Substitutions in a Minibinder for a GOLD Domain Protein

The target is a GOLD domain-containing protein from Verrucomicrobiae, and the sequence shown may be just one domain of it. Its site is an exposed β-strand edge, with the adjoining sheet face and a nearby loop. All structures and binding outcomes here come from a model, and none is measured.

Target sequence: MKAAVPNSNRLRLARITVCMSLLLVSGWFVRATLNEALSIAFEIAAPYVEKEKFEVREDNWSGEIPAGESKLVRHQLFRGNEYWFWLASSFDTAIVRVEIFDKEGNPAGVESFAEKNKAGVRLLPQKTGIYFIRVTVKAEKKESSDILDWGLVYGYR

Starting binder, 63 residues: QEEEEEEEEEGLSPKERRMLRFFRRMAPHIFSIRFSEPMDDPEERAFFEELAERYGVRIEYPQ

The two are predicted to dock like this:
């Protein structure tokens, strides 16, 4: 004669399992959303690594910015390296721009592209020193007050 | 207006003039600057911070 497990215990266990699964998925989704822009920036970098022998650096930046505003990243770069910076937003409706300036505020990028929520800029530093990378994220809707995410990755060869 | 800018620059070192011109050019288009590394020279840092406050630009230092 087997003692049956009470139905209330089995139902309680199933609810705990579902709740824990929902928490894990929700936590994963939140983390994926916070890092999704970086993931897309790394995707942009992939052909440069695979086909152009660029090495992606460990330093990267991400955040949120009001639509239409810009932020600078101040970073030291070295003469003798060829750099690319890749910028993305996770929002398909974002329009991004990435630009590089030297320490005098002069444009320093030598090649760039921008396609909706993805952009890149190439730099061949004339001098070792501080450079400023300008991140701009706009919304397609001009009147948007959205807060948009962004991720910035770079590499060299 | 050009004369006032030249007078301000006369009292500054070459690095300070460069920082001032940088902020004049860039500040209308940004709200913050994220530093990947701190500035080594405390005098340069102090002047950079003074300009950032004057132009309403936030500086974000690394952890």
């Amino acid at each position: 004669m087997k003692a049956a497990v009470p139905n209330s215990n089995r139902l309680r266990l199933a609810r705990i399992t579902v709740c824990m699964s929902l928490l894990l998925v929700s936590g994963w989704f939140v983390r994926a959303t916070l890092n999704e822009a970086l993931s897309i920036a790394f995707e942009i970098a992939a052909p440069y690594v695979e086909k152009e022998k660029f090495e992606v650096r460990e330093d990267n930046w991400s955040g949120e910015i009001p639509a239409g505003e810009s932020k600078l990243v101040r970073h030291q770069l070295f003469r003798g390296n060829e750099y690319w910076f890749w910028l993305a937003s996770s929002f398909d409706t974002a329009i991004v721009r990435v630009e590089i300036f030297d320490k005098e505020g002069n444009p320093a990028g030598v090649e760039s592209f921008a396609e909706k929520n993805k952009a890149g800029v190439r730099l061949l530093p004339q001098k070792t020193g501080i450079y400023f990378i300008r991140v701009t994220v706009k919304a397609e809707k001009k009147e948007s007050s959205d807060i948009l995410d962004w991720g910035l990755v770079y590499g060299y060869r | 207006q050009e004369e006032e800018e030249e007078e301000e620059e006369e009292g500054l070192s070459p690095k300070e003039r460069r920082m001032l011109r940088f902020f004049r050019r860039m500040a209308p288009h940004i709200f913050s600057i994220r530093f990947s590394e701190p500035m080594d020279d405390p005098e340069e840092r102090a002047f950079f911070e003074e300009l950032a406050e004057r132009y309403g630009v936030r500086i974000e230092y690394p952890q």

The binder's first strand pairs with target L72 and R74, while its second helix lies across target F101, F132 and the K103–N106 loop. Each step alters the template, meaning the best design so far, and is judged against it.

1. Binder S36, just past the first strand, hydrogen-bonds to target H75 and the R74 backbone. Does S36T improve complementarity at the interface? No, predicted binding worsens, and the template stays. The model cannot place this variant reliably, so there are no contacts to explain the loss.

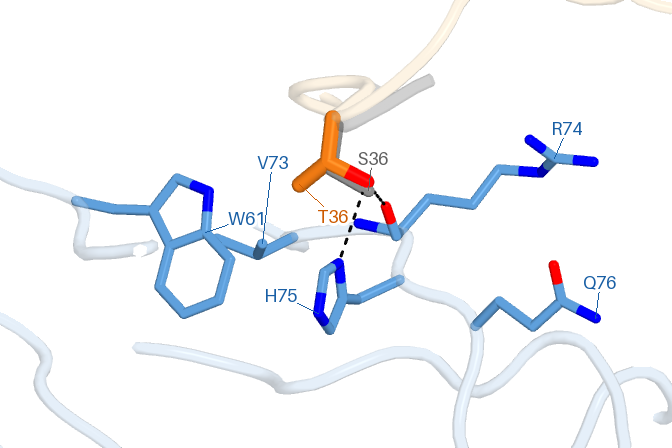
S36T near target W61, R74 and H75, with the old side chain gray, the new one orange and target residues blue. Each close-up shows one of several predicted models, with close polar atoms joined by dashes; the discussion ignores those that don't recur across predictions.

2. Binder F31, in the loop before that strand, rests against target I65, P66 and E69–K71, and pairs with the S70 backbone. Does the F31S variant retain less affinity than the template? No, it is predicted to hold far more and becomes the template. Serine keeps the pairing and adds hydrogen bonds to target E69 and the S70 backbone, while binder S32 bonds to target K71. This polar edge probably suits a hydroxyl better than an aromatic ring.

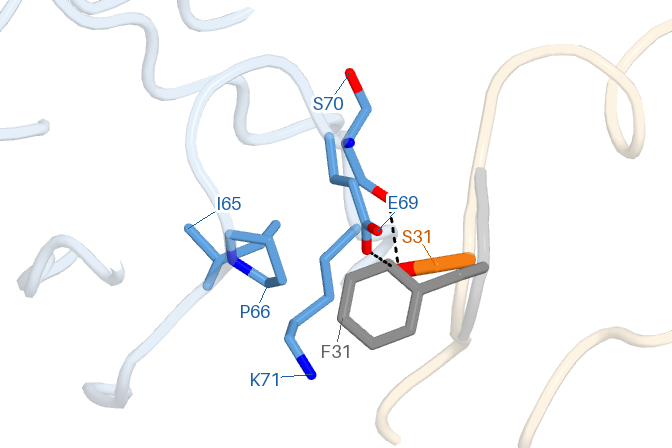
F31S among target I65, P66, E69, S70 and K71.

3. Binder M26, on the second helix, touches target L72, F101 and R134. If we swap in M26L, does the binder hold on any differently? Yes, its modelled hold weakens, and methionine stays. Leucine meets target F101 and G105 but misses L72 and R134, suggesting that the shorter, branched side chain fills this patch less well here.

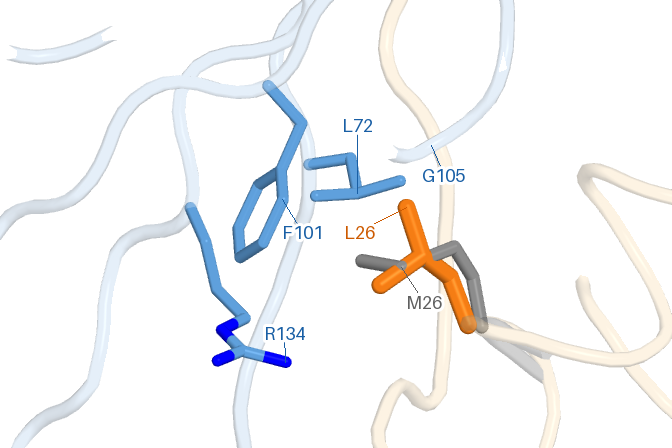
M26L with target L72, F101, G105 and R134.

4. Binder I30, in a loop, lies against target S70 and L72, and binder F48, on the third helix, meets target F132. Does the I30K and F48V variant hold on more tightly? Seemingly not; its predicted grip loosens greatly, and it is dropped. No dependable complex emerges. A charge beside L72 or a smaller side chain against F132 could disrupt hydrophobic packing, but the effects cannot be separated.

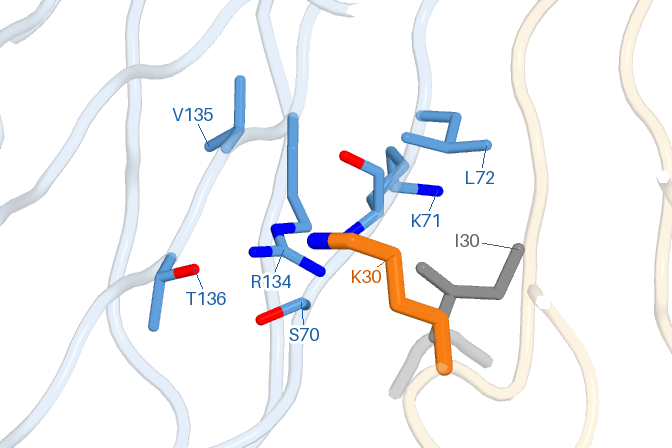
I30K, overlaid on the earlier design's pose, near target S70, L72 and R134.

5. In the template carrying S31, binder S36 touches target W61 and bonds to H75 and the R74 backbone. Is the S36T variant likely to gain or lose affinity here? It is predicted to lose a great deal, so serine stays. Threonine keeps those hydrogen bonds and adds another to target W61, so the contacts do not explain the result.

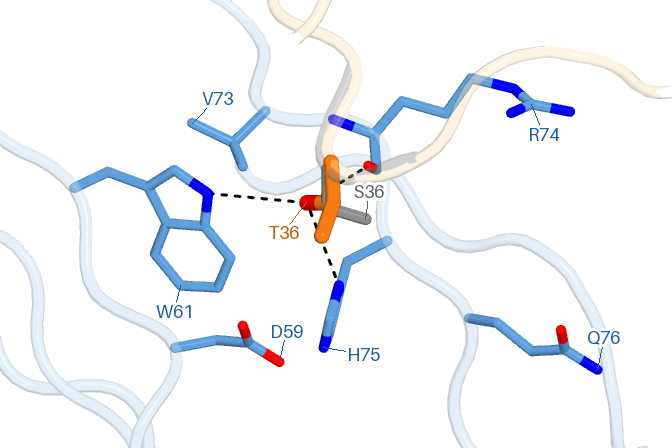
S36T beside target W61, V73, R74 and H75.

6. Binder R34 pairs through its backbone with target L72 and R74. Its side chain touches target W150, bonds to the S62 backbone and lies near positively charged K71. Would the binder bind better or worse after R34I? Far better, by prediction, and this becomes the template. Isoleucine keeps the pairing and nestles against target V73 and W150. It probably helps by covering hydrophobic surface and removing charge repulsion, and its β-branched shape suits a strand.

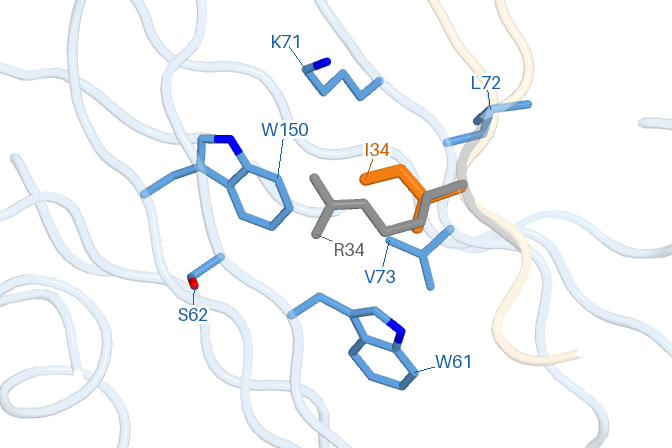
R34I among target W61, K71, V73 and W150.

7. On the second helix, binder R18 touches target E104 and the like-charged K103, while binder F22 starts out against target L72, G105 and F132. Do R18S and F22M together improve complementarity? Yes, predicted binding improves, and both enter the template. S18 hydrogen-bonds to target E104, and M22 contacts K103, E104 and F132. Binder R21 gains a salt bridge to target E104, and binder M39 reaches target R74. Less repulsion and more flexible packing may both contribute, though neither substitution is tested alone.

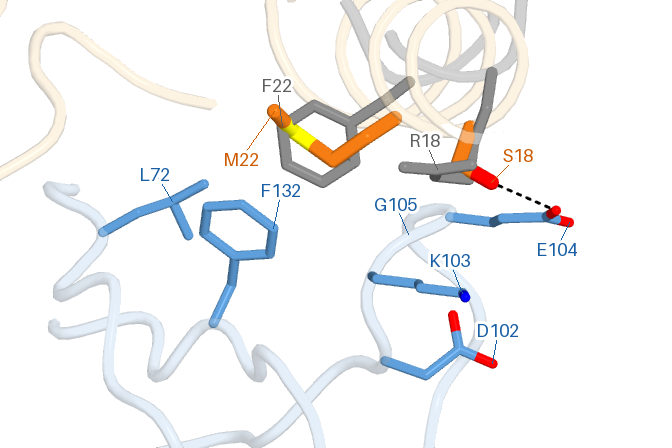
R18S and F22M near target K103, E104, G105 and F132.

8. Binder S36 bonds to target H75 and the R74 backbone, and binder M39, also in a loop, leans on R74. Does the S36V and M39Q variant retain less affinity? Yes, the model expects less, and the template stands. Valine touches only target W61, and glutamine scarcely reaches R74. Loosening around R74 may contribute, but neither substitution can be singled out.

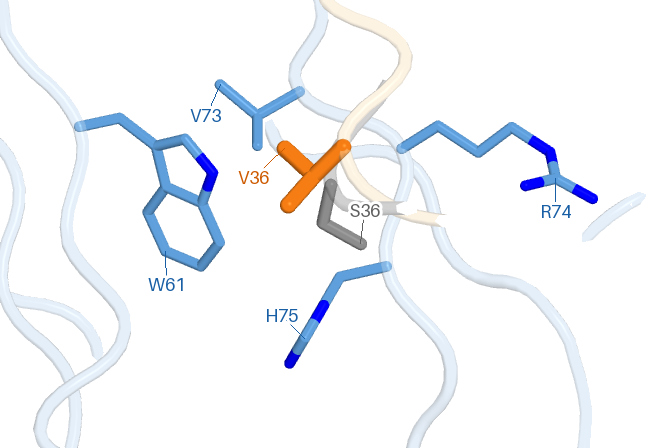
S36V beside target W61, R74 and H75.

9. Binder R25, on the second helix, touches target G105 and bonds to N106 and the E104 backbone; binder S36 sits against target W61, R74 and H75. If we swap in R25K and S36T, does the hold change? Not really; it is predicted to be about the same, and neither is kept. Both new residues reproduce the old contacts, while binder P62 gains target W61 and binder F48 loses target R74. The earlier cost of threonine evidently depends on the surrounding sequence.

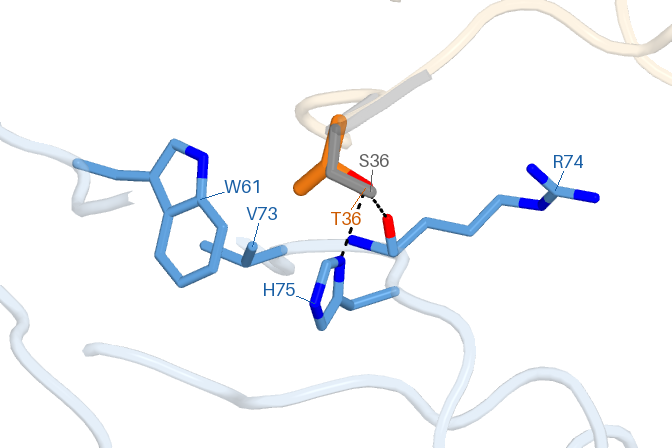
S36T with target W61, V73, R74 and H75.

10. Binder R25 reaches along target E104, G105 and N106. Does the variant with R25K alone hold on more tightly? Seemingly not; its computed grip stays similar, and arginine remains. Lysine makes the same contacts, suggesting that either long hydrogen-bond donor serves this loop.

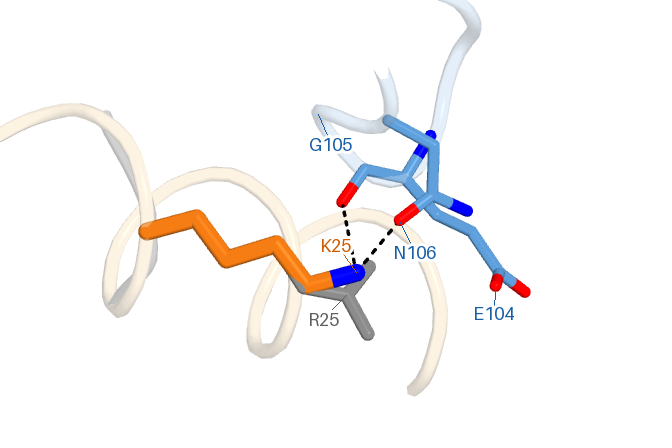
R25K along target E104, G105 and N106.

11. Binder R21 forms a salt bridge with target E104, and binder M26 touches target L72, F101, G105 and R134. Is the R21K and M26Y variant likely to gain or lose affinity? A large loss is predicted, and the pair is discarded. K21 makes no lasting contact, and tyrosine bonds to the target G105 backbone but leaves L72. Binder S18 also lets go of target E104. Weaker anchoring at E104, poorer packing at L72, or both could be responsible.

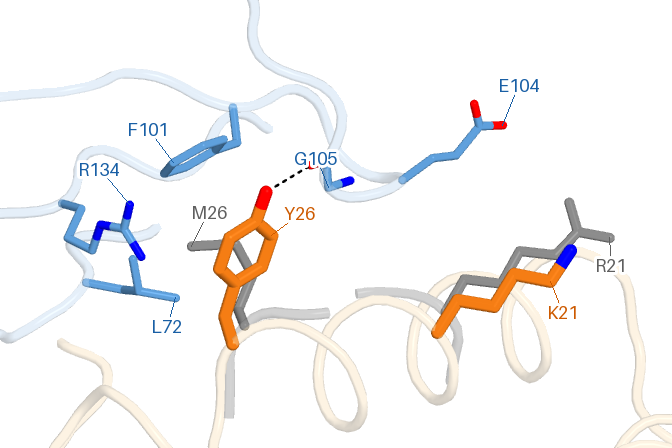
R21K and M26Y near target L72, F101, E104, G105 and R134.

12. Binder S36 bonds to target R74 and H75, and binder F48 rests on target R74 and F132. Would binding be better or worse after S36R and F48Y? Neither; the prediction is similar, and the template is unchanged. Arginine gives up serine's bonds but touches target W61 and bonds to the N60 backbone, while tyrosine only grazes R74 and F132. New contacts may offset lost ones, so serine's bonds appear replaceable.

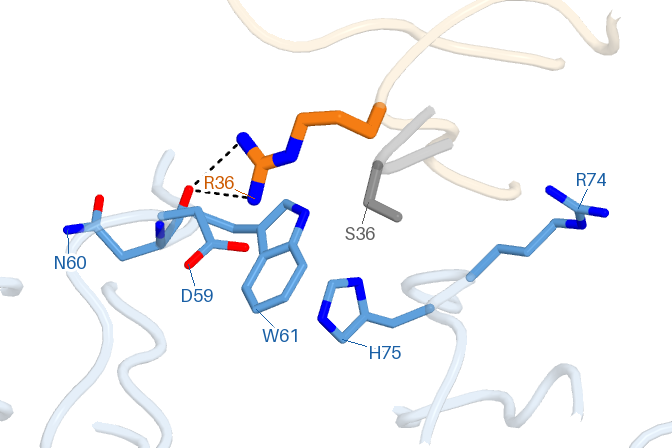
S36R near target N60, W61, R74 and H75.

13. Binder M26, now on a helix carrying S18 and M22, contacts target L72, F101, G105 and R134. Does M26L improve complementarity in this setting? No, predicted binding is essentially unchanged, and methionine stays. Leucine again misses R134 but this time keeps L72. Both earlier losing variants at this position give up L72, which hints that this contact matters more.

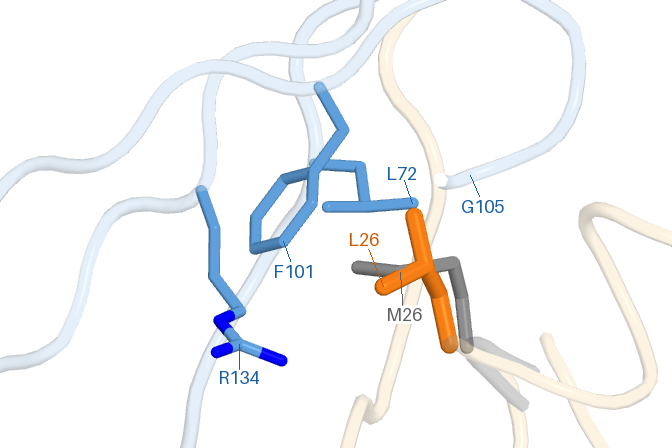
M26L among target L72, F101, G105 and R134.

14. Binder R17, on the second helix, makes no lasting contact with the target. Does the R17K variant retain less affinity? No, it is expected to retain about the same, and it is not adopted. Lysine also stays clear of the target and preserves the charge, which probably explains the lack of effect.

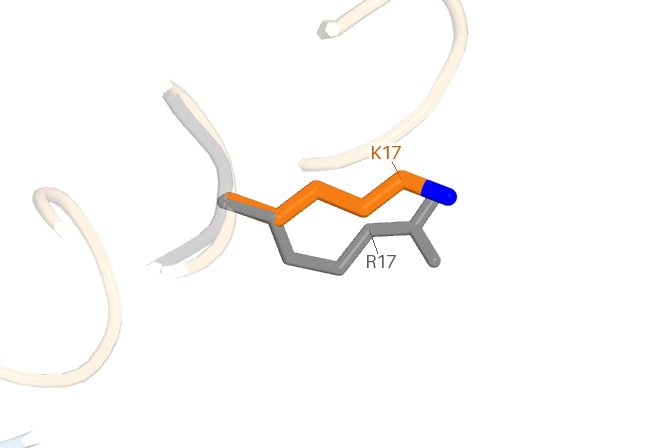
R17K, with no target residue close enough to be drawn.

15. Binder M22 touches target K103, E104 and F132, and binder I34 touches target V73 and W150. If we swap in M22L and I34Y, does the hold change? Not really; the modelled hold is much as before, and the template stays. Leucine matches methionine's contacts, and tyrosine keeps the strand pairing while turning to target W61. Binder M39 and F48 lose target R74. Both substituted positions seem to tolerate other largely hydrophobic shapes, at least together.

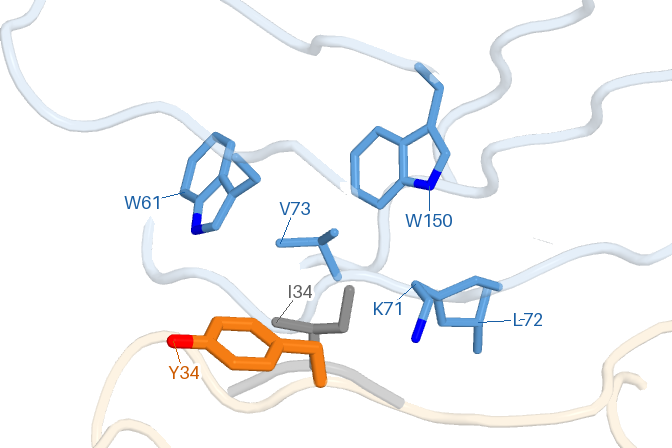
I34Y among target W61, V73 and W150.

16. Binder I34 covers target V73 and W150 from the paired strand. Does the I34L variant hold on more tightly? Seemingly not; its predicted grip is similar, so isoleucine remains. Leucine keeps the pairing and V73 but trades W150 for target W61. Uncharged, hydrophobic bulk probably matters more here than which tryptophan it meets.

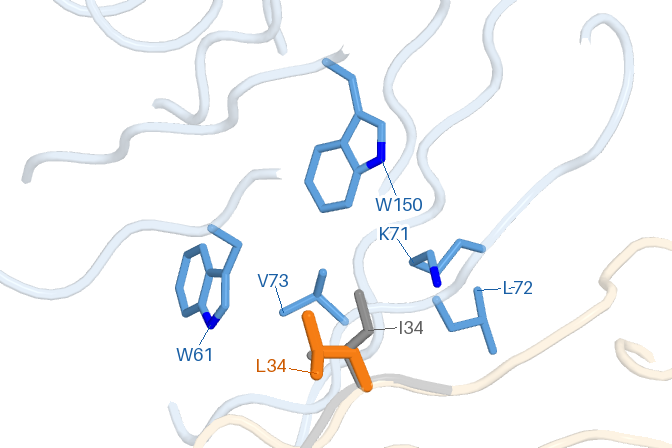
I34L beside target W61, V73 and W150.

17. Binder S31 hydrogen-bonds to target E69 and the S70 backbone. Is the S31Q variant likely to gain or lose affinity? Likely neither; predicted affinity holds, and serine stays. Glutamine keeps the bonds to S70 and rests against E69 without bonding to it, while binder I30 reaches target R134. A larger residue apparently fits if it is polar.

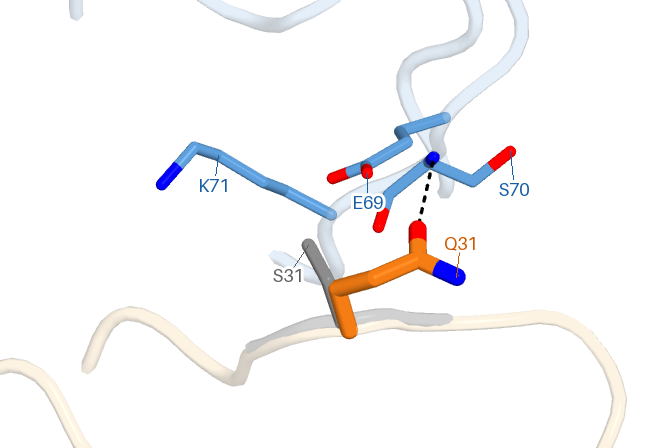
S31Q with target E69, S70 and K71.

18. The template's S31 still bonds to target E69 and S70. Would the binder bind better or worse after S31L? Much worse, according to the model, and the variant is set aside. It has no trustworthy placement to inspect. However, leucine and phenylalanine both lack the side-chain hydrogen bonding of serine and glutamine, which suggests that polarity is what counts.

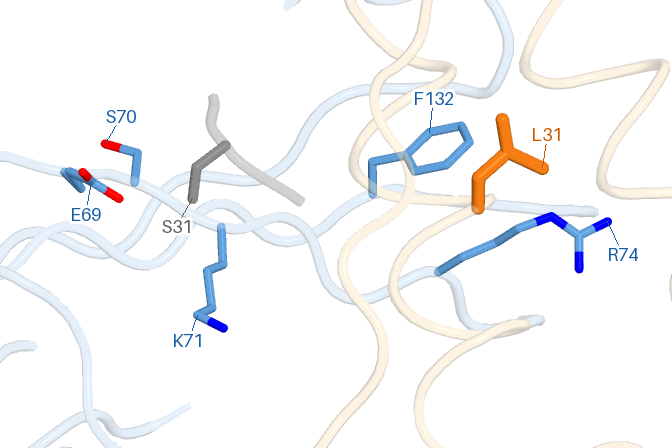
S31L, overlaid on the earlier design's pose, near target E69, S70 and K71.

19. Binder F35, on the first strand, lies against target R74. Does F35K improve complementarity? No, predicted binding worsens sharply, and phenylalanine stays. Lysine hardly meets R74, and the binder shifts, parting its S18 from target E104 and loosening its S36 against target H75. An aromatic ring can lie favorably against arginine, whereas lysine probably repels it.

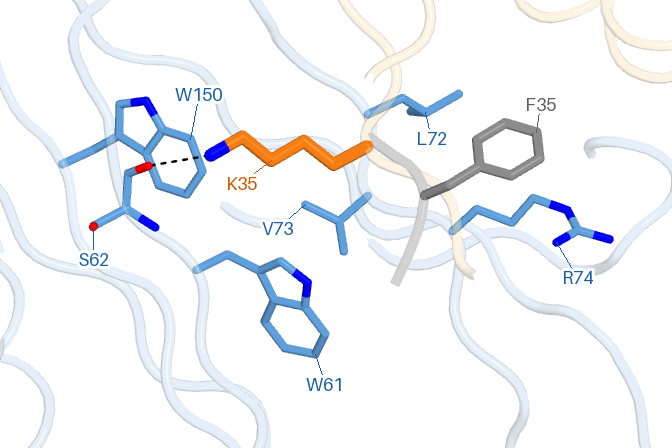
F35K near target L72, V73 and R74.

The best design overall is the template from step 7, carrying R18S, F22M, F31S and R34I. It is predicted to bind far better than the start, with a confidently modelled interface.

Final binder: QEEEEEEEEEGLSPKERSMLRMFRRMAPHISSIIFSEPMDDPEERAFFEELAERYGVRIEYPQ

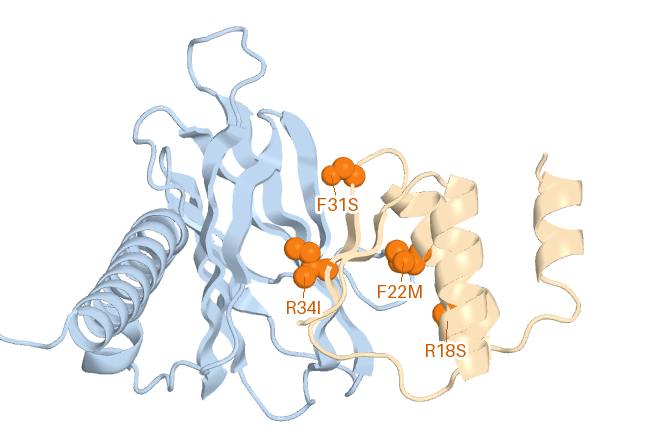
The final complex, with the target pale blue, the binder pale orange and side chains that differ from the start as orange spheres.

The predictions favor a binder whose positions 31–36 pair with the target backbone at S70, L72 and R74. The clearest gains come from a polar residue at binder position 31, facing target E69 and S70, and a hydrophobic one at 34, near target V73, W61 and W150. They also favor keeping F35 against target R74. Serine is the most consistent choice at 36, where threonine's effect varies with the design.

On the helix, the predictions favor methionine or leucine at 22 against target F132, and methionine at 26 reaching target L72 and F101. Binder S18, R21 and arginine or lysine at 25 suit the target's K103–N106 loop, although the evidence for 18, 21 and 22 comes only from paired substitutions. The model disfavors hydrophobic residues at 31, arginine at 34, lysine at 35, and the combinations I30K with F48V, R21K with M26Y, and S36V with M39Q.